# Side-chain choices for a minibinder against a PaaI family thioesterase

The target is a PaaI family thioesterase from Bacillales.

Target sequence: MNHLEVLKKIAAGELPGAPVAEVLGFNVTEVEVGRVVVEIDATERLHNPMGTLHGGILCDIADAAMGLAFVTTLAEEELFTTMEIKLNFLKPIFKSRLRAEGKLIKKGSSVGLLECHVYDEKQSLVAHSTSTCMILKGNSAGKRLKIE

Starting binder sequence: SDDEAAMAAQMGWAMQRAAQIVDLLRALSGGDDDDDDDAPQYTATVTYDREKKEPTLRIERVN

This is the structural model for those sequences.
Amino acid sequence: MNHLEVLKKIAAGELPGAPVAEVLGFNVTEVEVGRVVVEIDATERLHNPMGTLHGGILCDIADAAMGLAFVTTLAEEELFTTMEIKLNFLKPIFKSRLRAEGKLIKKGSSVGLLECHVYDEKQSLVAHSTSTCMILKGNSAGKRLKIE
Amino acid sequence: SDDEAAMAAQMGWAMQRAAQIVDLLRALSGGDDDDDDDAPQYTATVTYDREKKEPTLRIERVN
Repeated sequence: MNHLEVLKKIAAGELPGAPVAEVLGFNVTEVEVGRVVVEIDATERLHNPMGTLHGGILCDIADAAMGLAFVTTLAEEELFTTMEIKLNFLKPIFKSRLRAEGKLIKKGSSVGLLECHVYDEKQSLVAHSTSTCMILKGNSAGKRLKIE
Repeated sequence: SDDEAAMAAQMGWAMQRAAQIVDLLRALSGGDDDDDDDAPQYTATVTYDREKKEPTLRIERVN
């Protein structure tokens, strides 16, 4: 079963998600070739001491959405790693549902360019990100699709 | 390869460190405005330096 088929089954609830997704409570809600949406309900446990959402969670869901979007275009034996990520932290957020949309912008032979938009429940843009991911060719043991 | 696994791990904790710094900067600026135009905006860039075999981190306030 290729990466795209596995991710579609996870989004449909037909397969369990990654362990880190279960711990953080985020869900893959939409899956297409080169596009993945990840959603999470931001609660008190995600807030920093000042009552705003920790930037680490924004980074985690943006990186996940972009990485999963890239994975939908990879062969079954291919993995990836992130070579560069830029995050724009545009707006602090309190308790809110968050929606992170990751899209493949361009895929080359060795790398891909990804983009992510993160919206709050009022559809306001709270973060934007781009990343460059490198294709890793090797056996499927040690696949890095799992998010801690 | 082992180098690729090390790169992935280093990038992971560099991204977390960048996010922690942004959280601190927002806390120090008051973190109280929920309007887009007035809220502090930060850019964090984490890039793997293939020559030094380590990540580099750049954080800027952009407003």

All structures and effects described here are computed predictions for the binding interface, not measurements.

## The binder's first helix and first strand

Is the E4A+V46I design worth pursuing for binding?

Prediction: Yes, it is expected to bind better than the start, and it becomes the incumbent. In the binder's helix, E4 rests against target L136, which A4 only grazes. In its strand, I46 keeps the backbone hydrogen bonding and side-chain contact that valine makes with target I85. The extra carbon may fill this nonpolar site better, but neither replacement is tested alone.

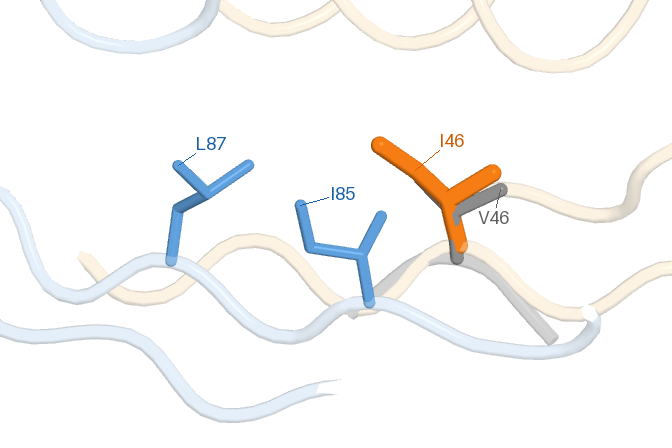
V46I beside target I85 and L87, with the old side chain gray, the new one orange and target residues blue. Each close-up shows one of several predicted models, with close polar atoms joined by dashes; the discussion ignores those that don't recur across predictions.

Assume D23L+Y42F+T47H were introduced. Is binding predicted to drop?

Prediction: No, it should stay about level, and the incumbent remains. Binder L23 trades a hydrogen bond to the backbone of target G55 for contact with target N48. Binder H47 still touches target E84 but loses threonine's hydrogen bond, while F42 preserves backbone pairing with target F89. The lost bonds are either dispensable or compensated for.

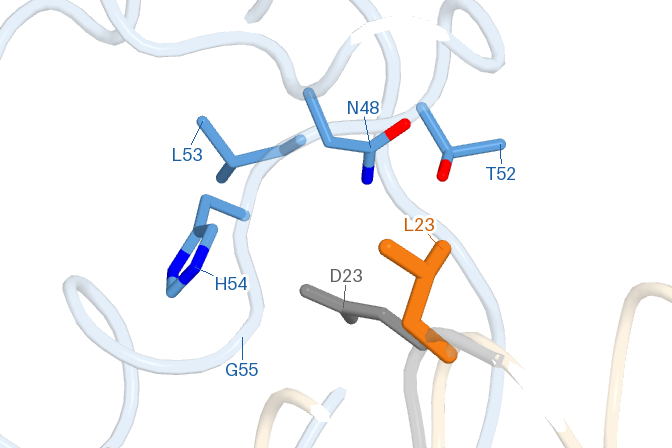
D23L with target N48, L53 and G55.

Might the Y48N+E51T design be expected to bind more poorly?

Prediction: Yes, poorer binding is expected, so it is set aside. Binder N48 still pairs with the backbone of target M83, but binder M7 loses contact with that methionine, and binder T47 no longer rests against target E84. Binder position 51 has no lasting contact either way, so the missing aromatic ring is the likelier cause.

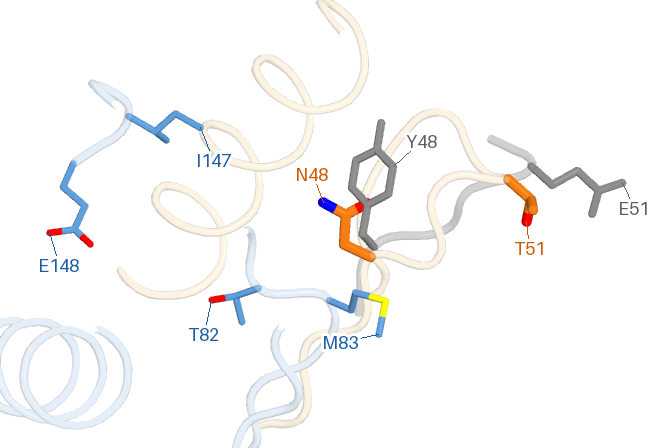
Y48N+E51T with target T82, M83, I147 and E148.

Does the binder engage the target better with M7Q+G12E+Y48W?

Prediction: Yes, modelled binding is better, and this design becomes the incumbent. Binder Q7 gives up methionine's contact with target M83 but hydrogen-bonds to target T81 and the backbone of T82. Binder W48 keeps the strand pairing and lays its broad ring against target M83. Both plausibly help, whereas binder E12 brings negative charge near target D60 and D63 and may simply be tolerated.

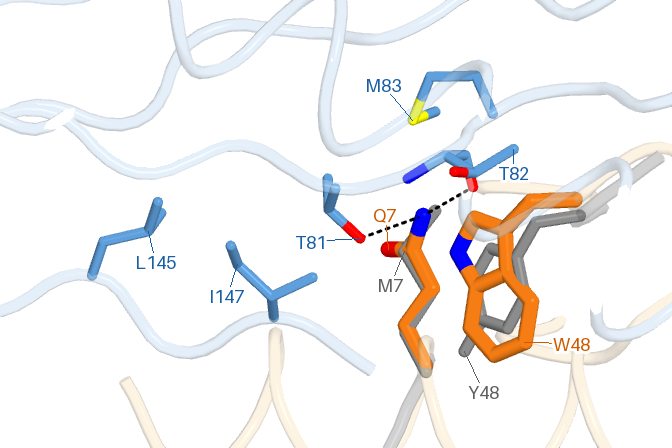
M7Q+Y48W with target T81, T82 and M83.

## Around the target's K91–P92 loop

Can R26E+I46F+W48D be regarded as beneficial for engaging the target?

Prediction: No, it is computed to be strongly detrimental. Binder R26 hydrogen-bonds to the backbone of target F89 and lies along target K91 and P92; glutamate retains only the proline contact. Binder F46 and D48 keep their backbone pairing but lose side-chain contact with target I85 and M83, respectively. Pairing alone seems insufficient, though the blame cannot be divided.

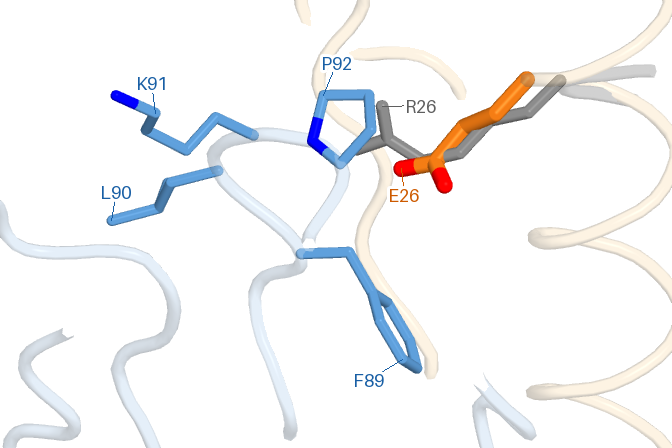
R26E with target F89, K91 and P92.

What is the expected outcome of Q7V+R26I+I46K relative to the incumbent?

Prediction: Binding is likely much impaired, and no reliable bound arrangement emerges. Chemistry suggests why: binder V7 and I26 cannot form the side-chain hydrogen bonds of glutamine and arginine, and K46 would put a charge against nonpolar target I85.

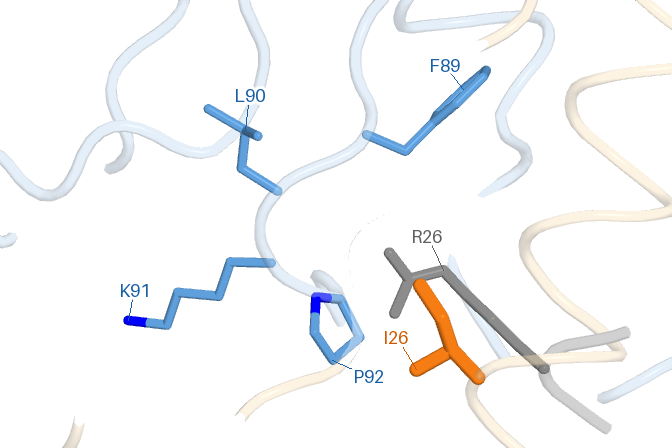
R26I with target F89, K91 and P92.

Is the E12R+D36E+Q41S design worth pursuing for binding?

Prediction: Not for binding, which is expected to be about unchanged. Binder R12 turns a like-charge encounter with target D60 into a salt bridge. In the binder's loop, E36 gains a salt bridge to target K91 but approaches acidic target D120. Binder S41 stays against target L90 and hydrogen-bonds to its backbone. The new charge pairs bring no net gain, perhaps because water competes for them.

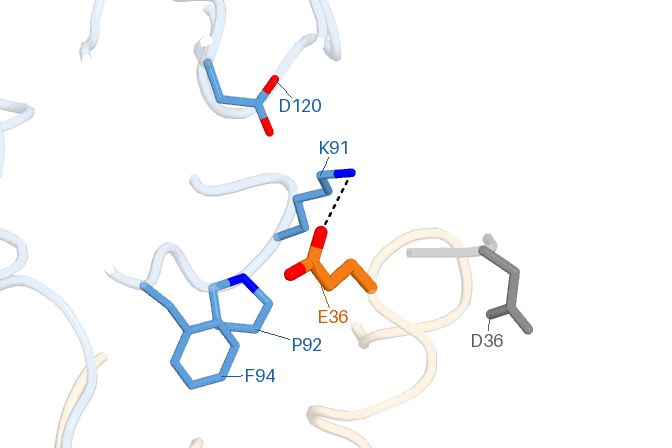
D36E with target K91, F94 and D120, the old binder laid onto the new pose.

Assume Q16N+R26Y+T47S were introduced. Is binding predicted to drop?

Prediction: No, it should stay level, so the incumbent is kept. The shorter binder N16 loses hydrogen bonds to target D60 and the backbone of G56, while binder S47 preserves the bond to target E84. Binder Y26 rests against target L53, K91 and P92 and hydrogen-bonds to the backbone of F89 and K91. The ring's gains may offset the losses at binder position 16.

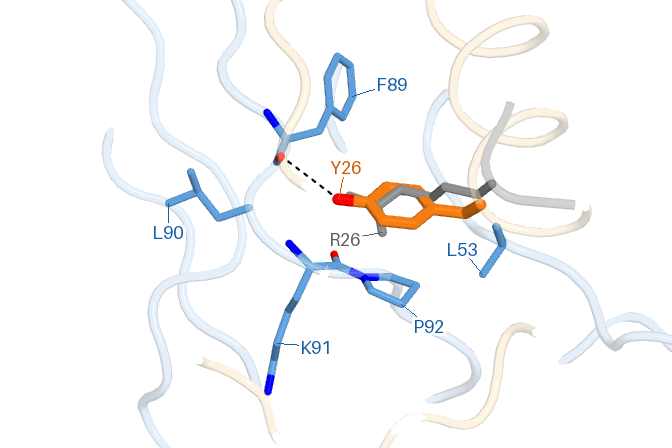
R26Y with target L53, F89, K91 and P92.

## The strand pairing and the helix beside it

Might the P40T+A44Y design be expected to bind more poorly?

Prediction: Yes, much poorer binding is expected. Binder position 40 only brushes the target before and after. Binder Y44 keeps alanine's backbone pairing with target L87 and adds contact with target C59, L87 and F89, yet binder R26 loses its hold on target F89 and K91. The ring may be too bulky here, displacing its neighbours.

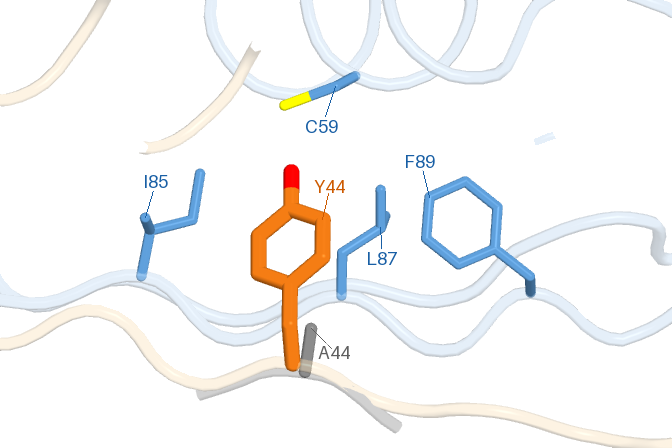
A44Y with target C59, L87 and F89.

Does the binder engage the target better with E12G+Y42L+I46F?

Prediction: No, modelled binding is far worse, with no dependable placement on the target. Binder G12 removes a like charge but may loosen the helix, and L42 removes the ring that lies against target F89. Binder F46 again appears in a much weaker design, hinting that phenylalanine fits poorly beside target I85.

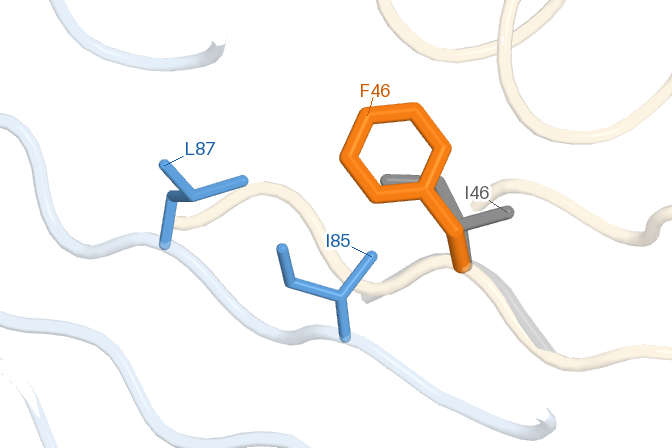
I46F with target I85 and L87.

Can M11N+M15L+D23N be regarded as beneficial for engaging the target?

Prediction: No, it is computed to be highly detrimental, and the complex cannot be modelled with confidence. In the incumbent, binder M11 skims target residues 82–85, M15 nestles against target C59, D63 and I85, and D23 hydrogen-bonds to the backbone of target G55. Branched leucine may lack methionine's reach, and asparagine suits helices poorly, but these explanations are tentative.

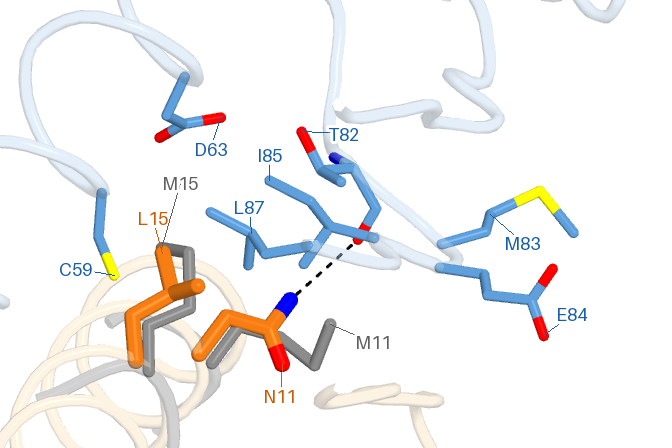
M15L+M11N with target C59, D63, T82 and I85.

What is the expected outcome of R26K+Y42L+A44G relative to the incumbent?

Prediction: Binding is likely much impaired. Binder K26 keeps arginine's charge but loses its hydrogen bond to target F89 and its contact with target K91 and P92. Binder L42 and G44 stay paired to the target strand, but leucine loses tyrosine's side-chain contact with target F89, and glycine makes strands more flexible. Together they probably loosen this end of the interface.

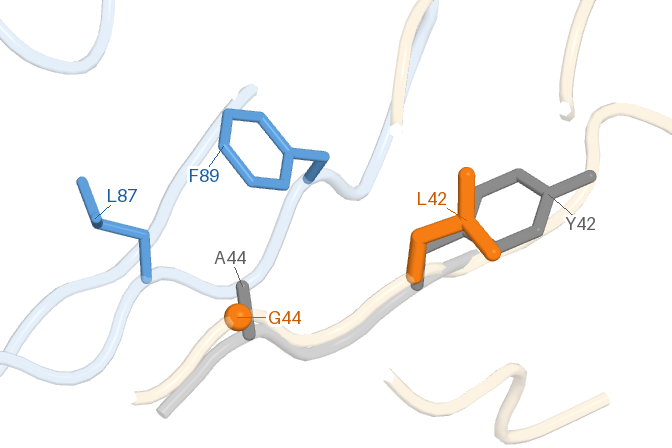
A44G+Y42L with target L87 and F89.

## The helix face from target D63 to P92

Is the M11R+D23Y+A44V design worth pursuing for binding?

Prediction: No, it is expected to bind far worse. Binder R11 turns a glancing contact into a salt bridge with target D63 and settles against target T82 and I85. Binder Y23 exchanges the hydrogen bond to target G55 for contact with target residues 50–52, and V44 adds contact with target F89. These contacts do not explain the decline; crowding or buried charge might.

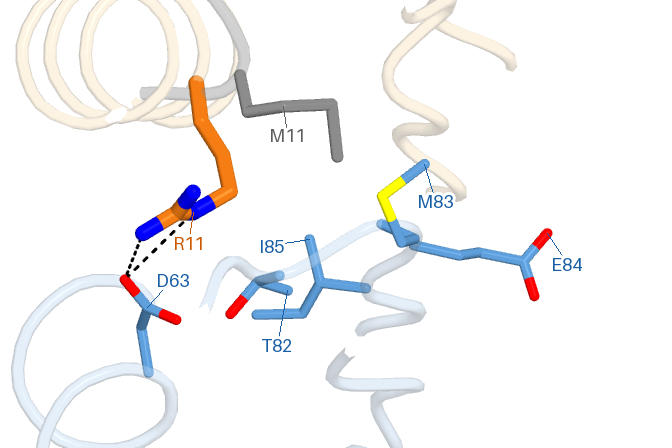
M11R with target D63, T82 and I85.

Assume M15R+D33G were introduced. Is binding predicted to drop?

Prediction: Yes, it is predicted to drop. Binder R15 keeps methionine's contacts with target C59, D63 and I85 and adds salt bridges to target D60 and D63. In the binder's loop, G33 loses aspartate's contact with target F94. That loss, or the cost of burying arginine in a partly nonpolar site, may outweigh the charge pairing.

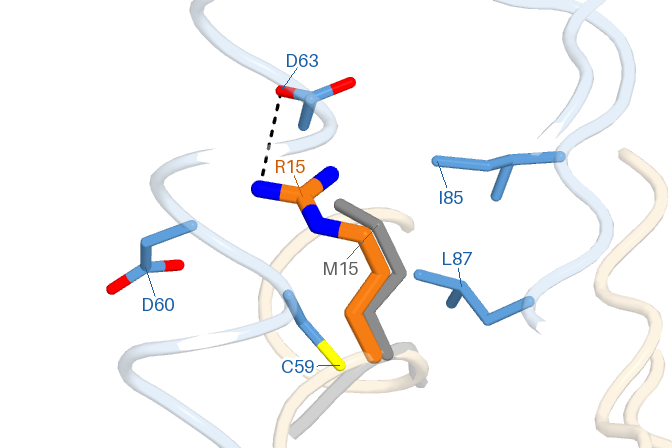
M15R with target C59, D60, D63 and I85.

Might the Q16E+D23Y+A44G design be expected to bind more poorly?

Prediction: Yes, poorer binding is expected. Binder E16 swaps glutamine's hydrogen bonds to target G56 and D60 for a like charge beside D60. Binder Y23 loses the bond to target G55 and finds no lasting substitute. Binder G44 still pairs with target L87 but lacks alanine's methyl group. Any of these could contribute.

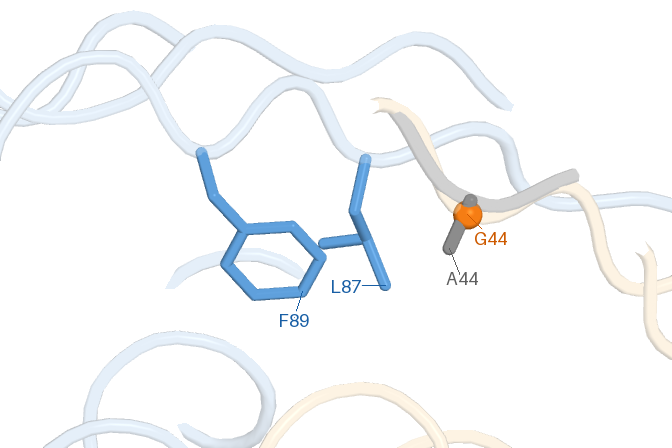
A44G with target L87 and F89.

Does the binder engage the target better with Q7S+A44E+I46K?

Prediction: No, modelled binding is far worse, and no trustworthy complex results. Binder S7 is probably too short to reproduce glutamine's bonds to target T81 and T82. Binder E44 and K46 would point charges toward nonpolar target I85, L87 and F89, where shedding water is likely to be costly.

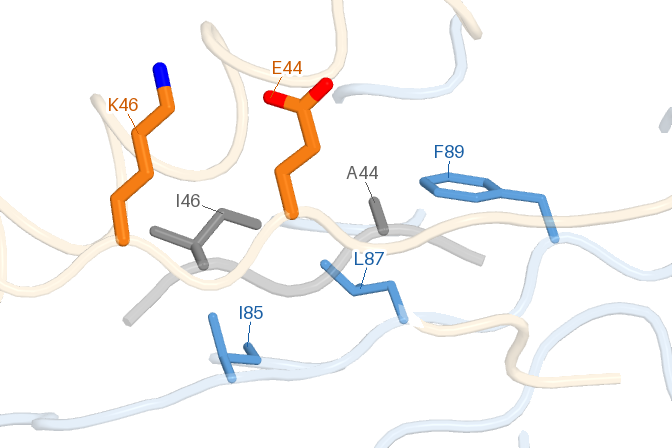
A44E+I46K with target I85, L87 and F89, the variant laid onto the earlier design's pose.

Can R26W+S29A+G31A be regarded as beneficial for engaging the target?

Prediction: Yes, it is computed to be beneficial, and it becomes the incumbent. Binder W26 gives up arginine's hydrogen bond but spreads its ring over target F89, K91 and P92. Binder A31 adds contact with target P92 where glycine has none, and binder D23 now touches target L53. Binder A29, like serine, makes no lasting contact but may steady the helix. Broader nonpolar coverage is a plausible reason, though no replacement is isolated.

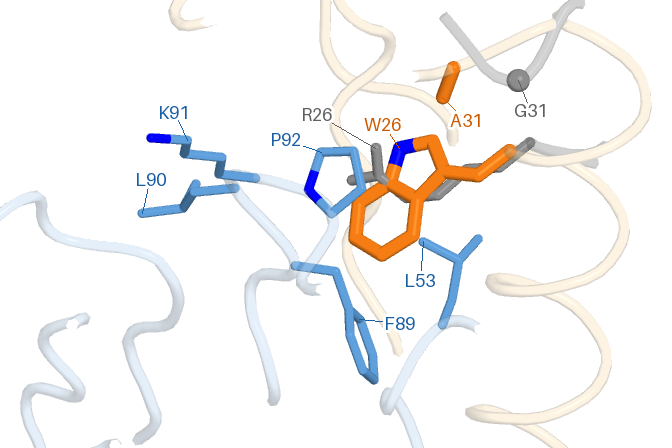
R26W+G31A with target L53, F89, K91 and P92.

## The whole interface

The best design carries E4A+M7Q+G12E+R26W+S29A+G31A+V46I+Y48W. It is predicted to bind far better than the start, with a confidently modelled interface.

Final binder sequence: SDDAAAQAAQMEWAMQRAAQIVDLLWALAGADDDDDDDAPQYTATITWDREKKEPTLRIERVN

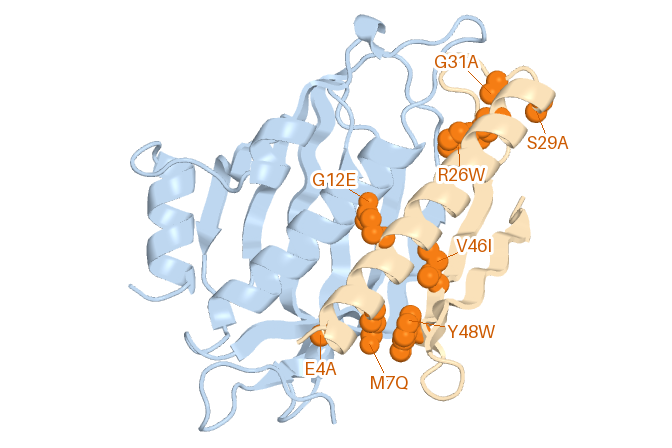
The final complex, with the target pale blue, the binder pale orange and side chains that differ from the start as orange spheres.

The predictions favor a binder strand whose positions 42, 44, 46 and 48 pair with target F89, L87, I85 and M83. Along it, they favor an aromatic ring at 42, alanine at 44, isoleucine at 46 and a large aromatic at 48. In the binder's helix, they favor glutamine at 7 for target T81 and T82, methionine at 11 and 15 near target T82 and I85, and glutamine at 16 for target D60. Aspartate at binder position 23 bonds to target G55, though leucine appears tolerated. Tryptophan at 26 and alanine at 31 suit the surface around target P92.

Because every replacement comes with others, the warnings are inferences. The predictions disfavor anything larger or smaller than alanine at binder position 44, phenylalanine or lysine at 46, and small polar residues at 48. Arginines aimed at target D60 and D63 form salt bridges, yet no design carrying one is predicted to improve, so a snug fit looks like a better guide than added charge pairs.